Single edits to a nanobody designed against a DUF5679 domain-containing protein

The target is a DUF5679 domain-containing protein from the Microgenomates group.

Target sequence: MFKNIIAPVQAWLLLQGRCVGCGKSLSKGIRKKGKEEDTVTCKTCGRIFIFDKNKKIYRRAPLITRG

Starting nanobody, numbered sequentially along the chain: QVQLQESGGGLVQPGGSLRLSCAASGSTFIFNFMGWYRQDPGKGRELVALINKHGDPMYAGSVKGRFTISRDNAKNTVYLEMSSLKPEDTAVYYCNAIKMGYYDDGVSFWGQGTQVTVSS

All structures and effects on binding described here come from computation, and none has been measured.

The first step is Met100Phe in the binder's CDR3, where the methionine lies against target Ile6. The edit is predicted to be harmful, and the starting design remains the parent sequence. Phenylalanine still meets Ile6 and also reaches target Gln10 and Gly21, so lost contact does not explain the result. A rigid ring may fit this space less comfortably than a flexible chain.

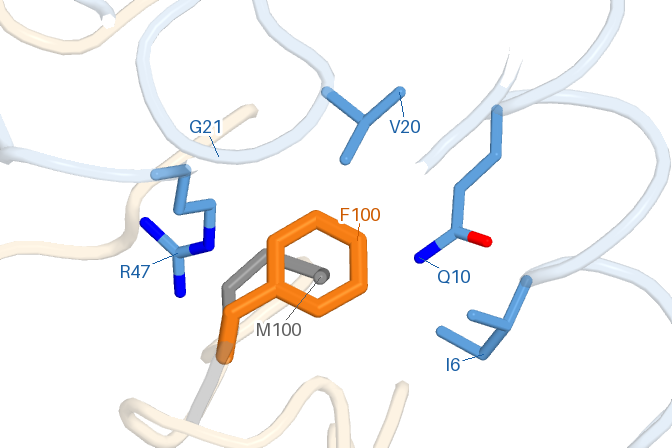
Binder edit Met100Phe, with the old side chain in gray, the new one in orange, and target Ile6, Gln10 and Gly21 among the residues in blue. Each close-up shows one of several predicted models, with close polar atoms joined by dashes; the discussion ignores those that don't recur across predictions.

Asp104Gly removes a CDR3 carboxylate that forms salt bridges with target Arg47 and Arg60. The predicted effect is neutral, and the parent sequence is retained. Glycine loses both bridges, but binder Tyr102 gains a backbone hydrogen bond to target Arg60, and binder Tyr103 meets target Leu63. These adjustments in the loop may offset the missing charge pairs.

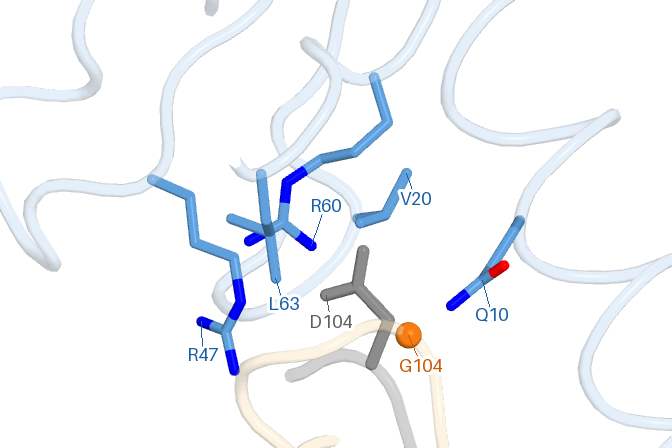
Binder edit Asp104Gly beside target Gln10, Arg47, Arg60 and Leu63.

In the same loop, Tyr103His replaces a ring that rests on target Arg66. This edit is predicted to be harmless but brings no gain, and it is not kept. Histidine finds no lasting partner on the target, which suggests that the contact with Arg66 contributes little.

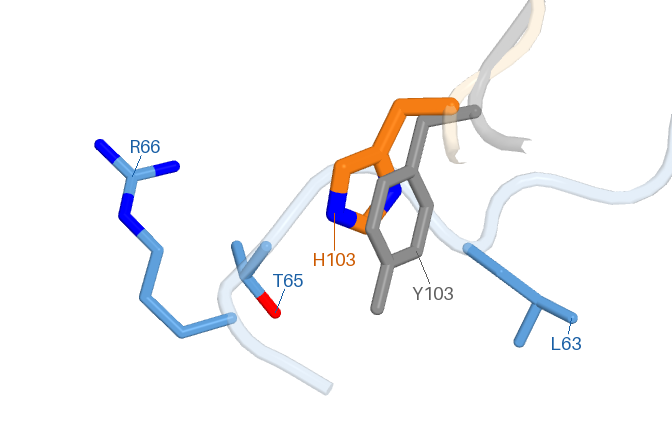
Binder edit Tyr103His with target Leu63, Thr65 and Arg66.

Ile98Thr alters a CDR3 residue that sits against Ile6 and Val9 on a helical part of the target. The result is a predicted loss, so isoleucine stays. Threonine only grazes Ile6 and no longer reaches Val9. Being smaller and more polar, it probably covers this hydrophobic surface less well.

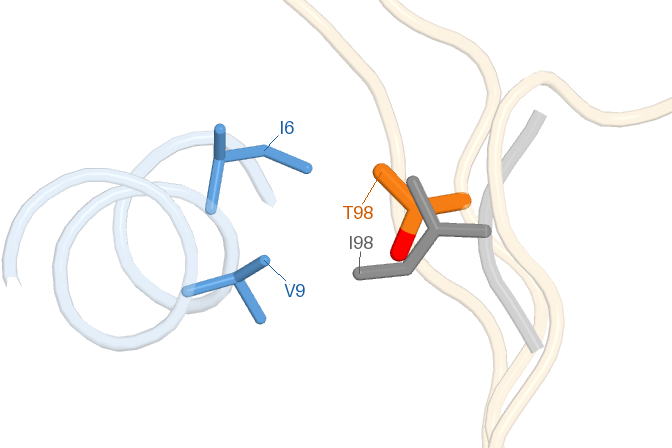
Binder edit Ile98Thr next to target Ile6 and Val9.

Tyr59Trp enlarges a CDR2 residue that only brushes target Trp12. Binding is expected to be about the same, and the parent sequence stands. The larger ring is just as marginal to Trp12, so this position seems peripheral. Elsewhere, binder Leu50 loses target Leu13 while binder Tyr103 picks up target Leu63.

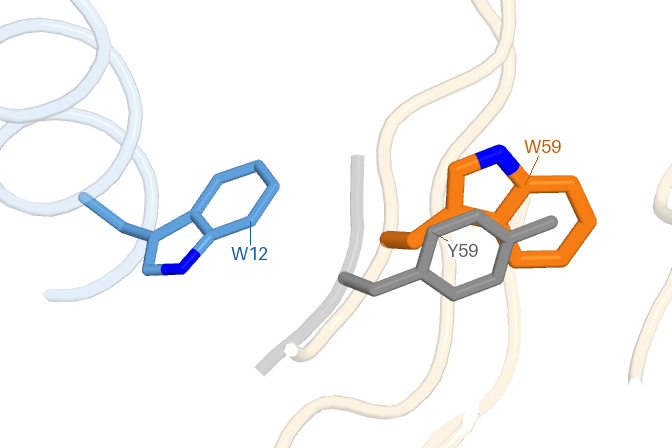
Binder edit Tyr59Trp and target Trp12.

Also in CDR2, His54Asn replaces a ring that lies along target Lys24. The edit is predicted to be neutral and is set aside. Asparagine keeps the contact with Lys24, suggesting that a small amide can do what the imidazole does here.

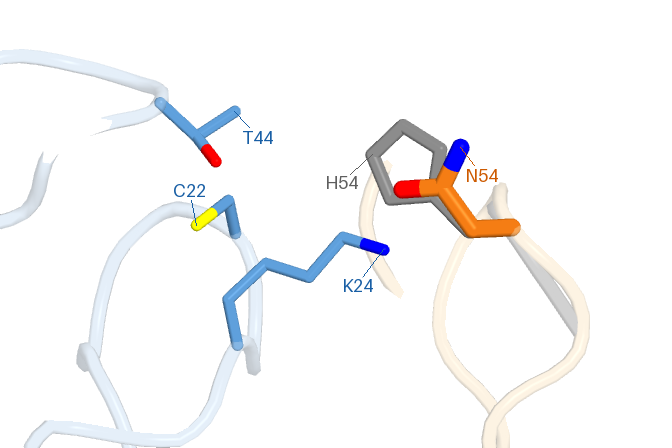
Binder edit His54Asn near target Cys22, Lys24 and Thr44.

Ser108Asp places a negative charge in CDR3, where serine makes only glancing contact with target Ile6. It gives a predicted gain and enters the parent sequence. Aspartate settles against target Ile5, as do binder Asn96 and Ile98, and binder Met100 reaches target Gln10. Binder Asp104 gives up its salt bridge to target Arg47 and its close packing with target Arg60. Better seating on the target helix plausibly outweighs these losses, and the new charge forms no salt bridge of its own.

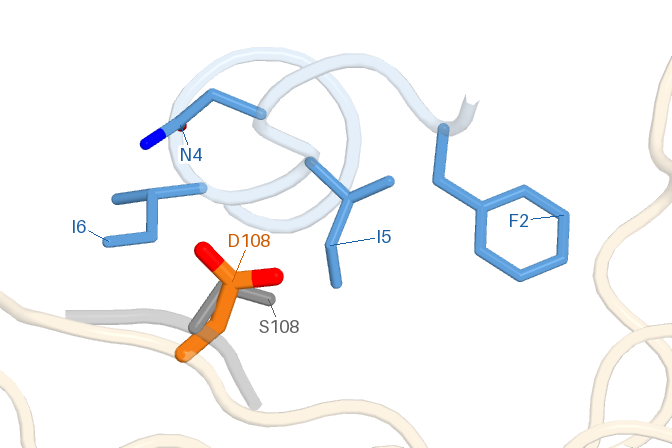
Binder edit Ser108Asp with target Phe2, Asn4, Ile5 and Ile6.

The next step, Phe33Trp, changes a CDR1 ring that contacts target Leu13 and the target loop from Val20 to Gly23. It is expected to hurt and is not carried forward. Tryptophan keeps Leu13 and hydrogen bonds to the Val20 backbone, but the broad packing along the loop disappears. Despite some new contacts elsewhere, binder His54 and Asp56 both lose target Lys24, and binder Tyr94 loses target Phe2. The indole may be too bulky to fit without disturbing its surroundings.

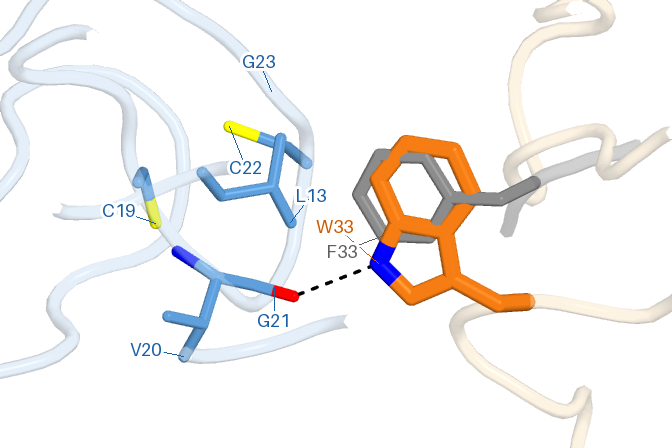
Binder edit Phe33Trp beside target Leu13 and the loop from Cys19 to Gly23.

Leu50Glu puts a carboxylate in place of a CDR2 leucine that touches target Trp12 and Leu13. The predicted loss is large, and leucine is retained. The variant cannot be placed reliably on the target, so its contacts are unknown. A likely cause is the cost of burying a charge against hydrophobic side chains, away from water.

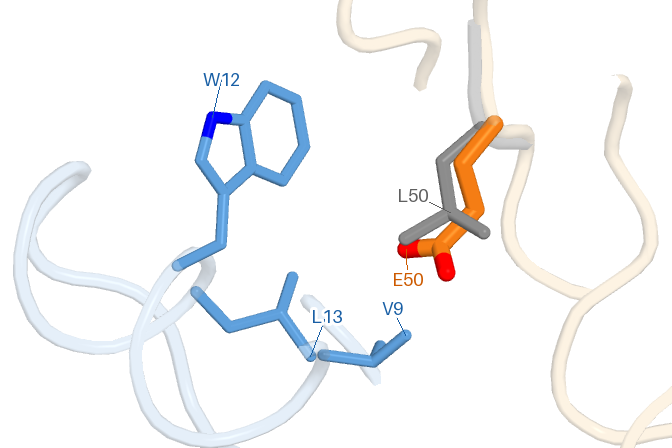
Binder edit Leu50Glu, overlaid on the parent's pose, with target Val9, Trp12 and Leu13.

Phe33Tyr adds a hydroxyl to the CDR1 ring that lies against target Leu13 and the Val20 to Gly23 loop. This edit is predicted to be very harmful, leaving the parent sequence unchanged. No trustworthy binding arrangement emerges, so contacts offer no explanation. One possibility is that the site has little tolerance for added length or polarity at the ring's tip.

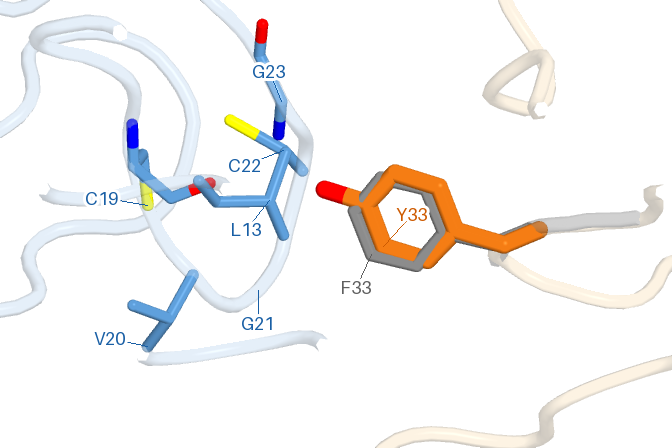
Binder edit Phe33Tyr, overlaid on the parent's pose, with target Leu13 and Cys19 to Gly23.

His54Phe returns to the CDR2 histidine beside target Lys24. It is predicted to be helpful, and Phe54 joins Asp108 in the parent sequence. The phenyl ring keeps Lys24 and extends to target Thr44, although binder Asn96 slips away from target Ile5. A nonpolar ring probably covers the lysine's hydrocarbon stem and the threonine better than histidine does, which would also fit the lack of gain from the smaller, polar asparagine.

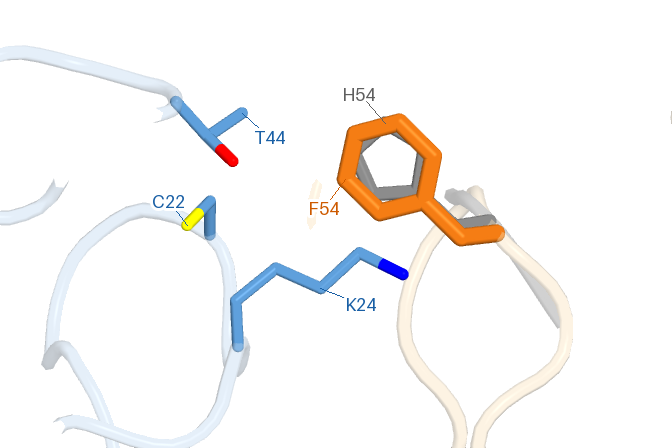
Binder edit His54Phe near target Cys22, Lys24 and Thr44.

Asp56Glu lengthens a CDR2 side chain that forms a salt bridge with target Lys24. No appreciable change is predicted, and aspartate stays. Glutamate preserves that bridge and adds one to target Arg18. The extra pairing may be worth little if it is exposed to water or requires a more flexible side chain to hold still.

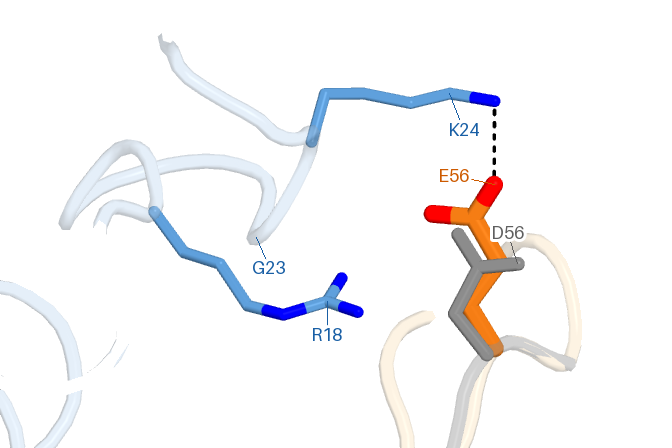
Binder edit Asp56Glu with target Arg18, Gly23 and Lys24.

Tyr102Arg changes a CDR3 residue that now leans on target Arg47 and makes backbone hydrogen bonds to both Arg47 and Arg60 of the target. The edit is expected to help and is added to the parent sequence. Arginine keeps only the backbone bond to Arg47, but nearby binder Asp104 gains salt bridges to both target arginines and a backbone hydrogen bond to target Gln10. Meanwhile binder Asn32, Phe33 and Met100 lose their contacts with target Gly21, Val20 and Ile6, respectively. The benefit appears indirect, perhaps arising from a loop shape that presents Asp104 more favorably.

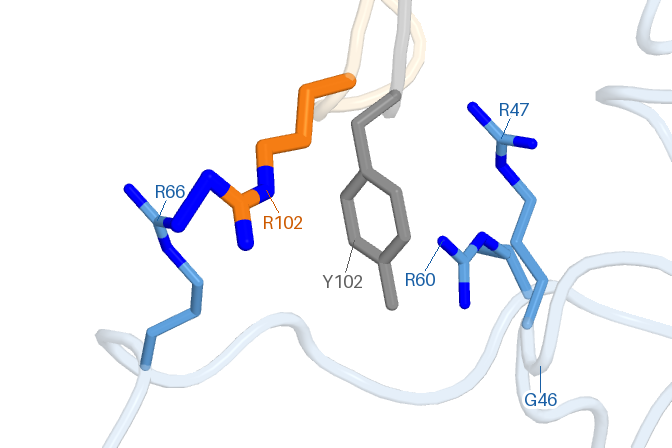
Binder edit Tyr102Arg beside target Gly46, Arg47, Arg60 and Arg66.

Asp108Ser restores the original CDR3 residue where aspartate now contacts target Asn4 and Ile5. A predicted loss follows, so Asp108 is kept. Serine still touches Ile5 but not Asn4. Binder Ile98 loses target Ile5 and binder framework residues Arg45 and Tyr94 lose target Phe2, while binder Met100 regains target Ile6. Together with the forward edit, this suggests that aspartate helps seat the target's N-terminal segment against the nanobody.

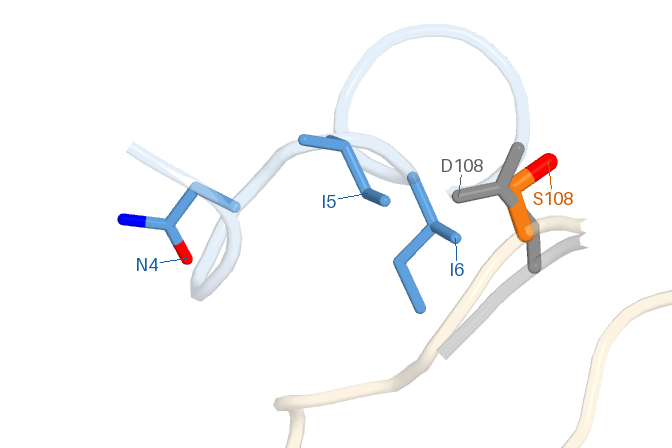
Binder edit Asp108Ser next to target Asn4, Ile5 and Ile6.

Phe33Tyr is then applied to the updated parent sequence, whose phenylalanine touches target Leu13 and Gly21 to Gly23. It is predicted to be harmful and is not adopted. This time the variant has a defined pose, in which tyrosine keeps those contacts, adds target Val20, and hydrogen bonds to the backbone of target Cys19, Val20, Cys22 and Gly23. Binder Asn32 also recovers its bond to the target Gly21 backbone. These richer contacts do not account for the loss, though they may fail to repay the cost of stripping water from the hydroxyl and fitting it into the loop.

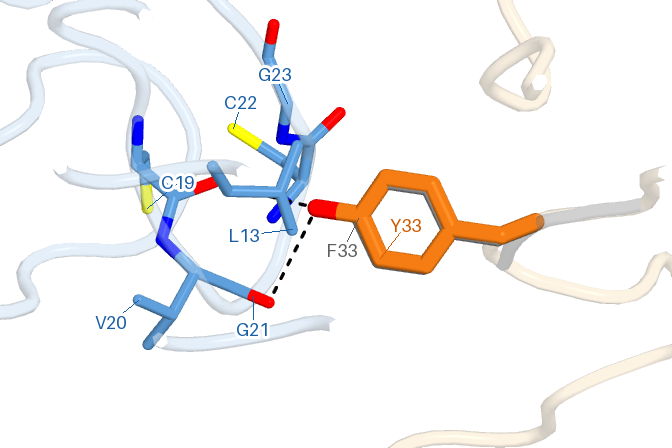
Binder edit Phe33Tyr with target Leu13 and the loop from Cys19 to Gly23.

Met58Leu exchanges a CDR2 side chain that spans target Trp12, Leu13 and Arg18. The edit is expected neither to help nor to hurt, and methionine remains. Leucine holds Trp12 and Arg18 and trades Leu13 for target Gln16, while binder Pro57 gains a backbone hydrogen bond to Arg18. Either hydrophobic residue seems adequate here.

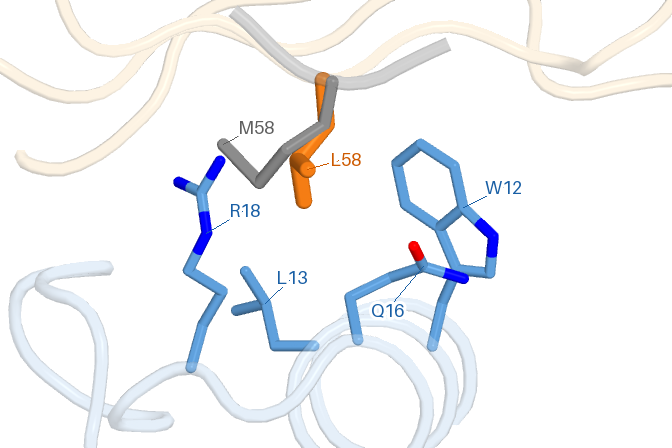
Binder edit Met58Leu among target Trp12, Leu13, Gln16 and Arg18.

Asn96Gly removes a side chain at the base of CDR3 that only skims target Ile5. It produces a large predicted loss and is discarded. Glycine has no stable target contact, and the binder shifts on the target. Binder Ile98 loses target Ile5 and Ile6, and binder Asp104 loses its bridge to target Arg47, although new contacts appear, including binder Tyr37 with target Val9. Asn96 may support the shape of CDR3 in a way that flexible glycine cannot.

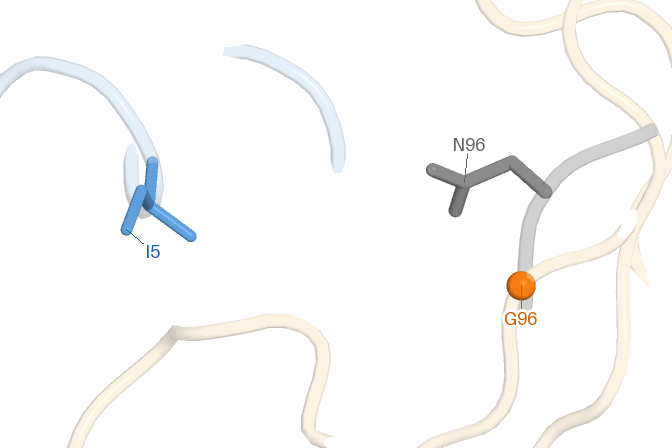
Binder edit Asn96Gly and target Ile5.

The best design overall carries His54Phe, Tyr102Arg and Ser108Asp. It represents a large predicted gain over the starting nanobody, and its interface is modelled with confidence.

Final sequence: QVQLQESGGGLVQPGGSLRLSCAASGSTFIFNFMGWYRQDPGKGRELVALINKFGDPMYAGSVKGRFTISRDNAKNTVYLEMSSLKPEDTAVYYCNAIKMGRYDDGVDFWGQGTQVTVSS

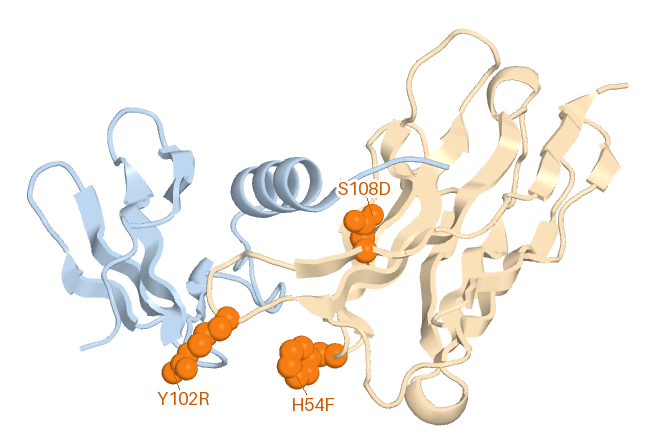
The final complex, with the target in pale blue, the binder in pale orange, and the side chains changed by His54Phe, Tyr102Arg and Ser108Asp as orange spheres.

The predictions favor a binder that covers the target's helical surface with nonpolar side chains. Binder Ile98 meets target Ile5, Ile6 and Val9, and binder Leu50 and Met58 meet target Trp12 and Leu13, with leucine also acceptable at 58. Framework residues, untested here, extend this surface, including binder Leu47 on target Trp12 and binder Trp110 on target Phe2 and Ile5. Against the target loops, phenylalanine is preferred at binder position 33, facing Gly21 to Gly23, and at 54, facing Lys24 and Thr44.

Around this core, the predictions favor binder Asp108 beside target Asn4 and Ile5, along with binder Arg102 and Asn96, both of which probably act through the shape of CDR3. Either acidic residue at binder position 56 pairs with target Lys24. Binder Asp104 pairs with target Arg47 and Arg60, although it is dispensable in the starting design. The binder changes to avoid are a charge at 50, a smaller polar residue at 98, tyrosine or tryptophan at 33, phenylalanine at 100 and glycine at 96. Additional contacts alone are a poor guide to predicted binding on this target.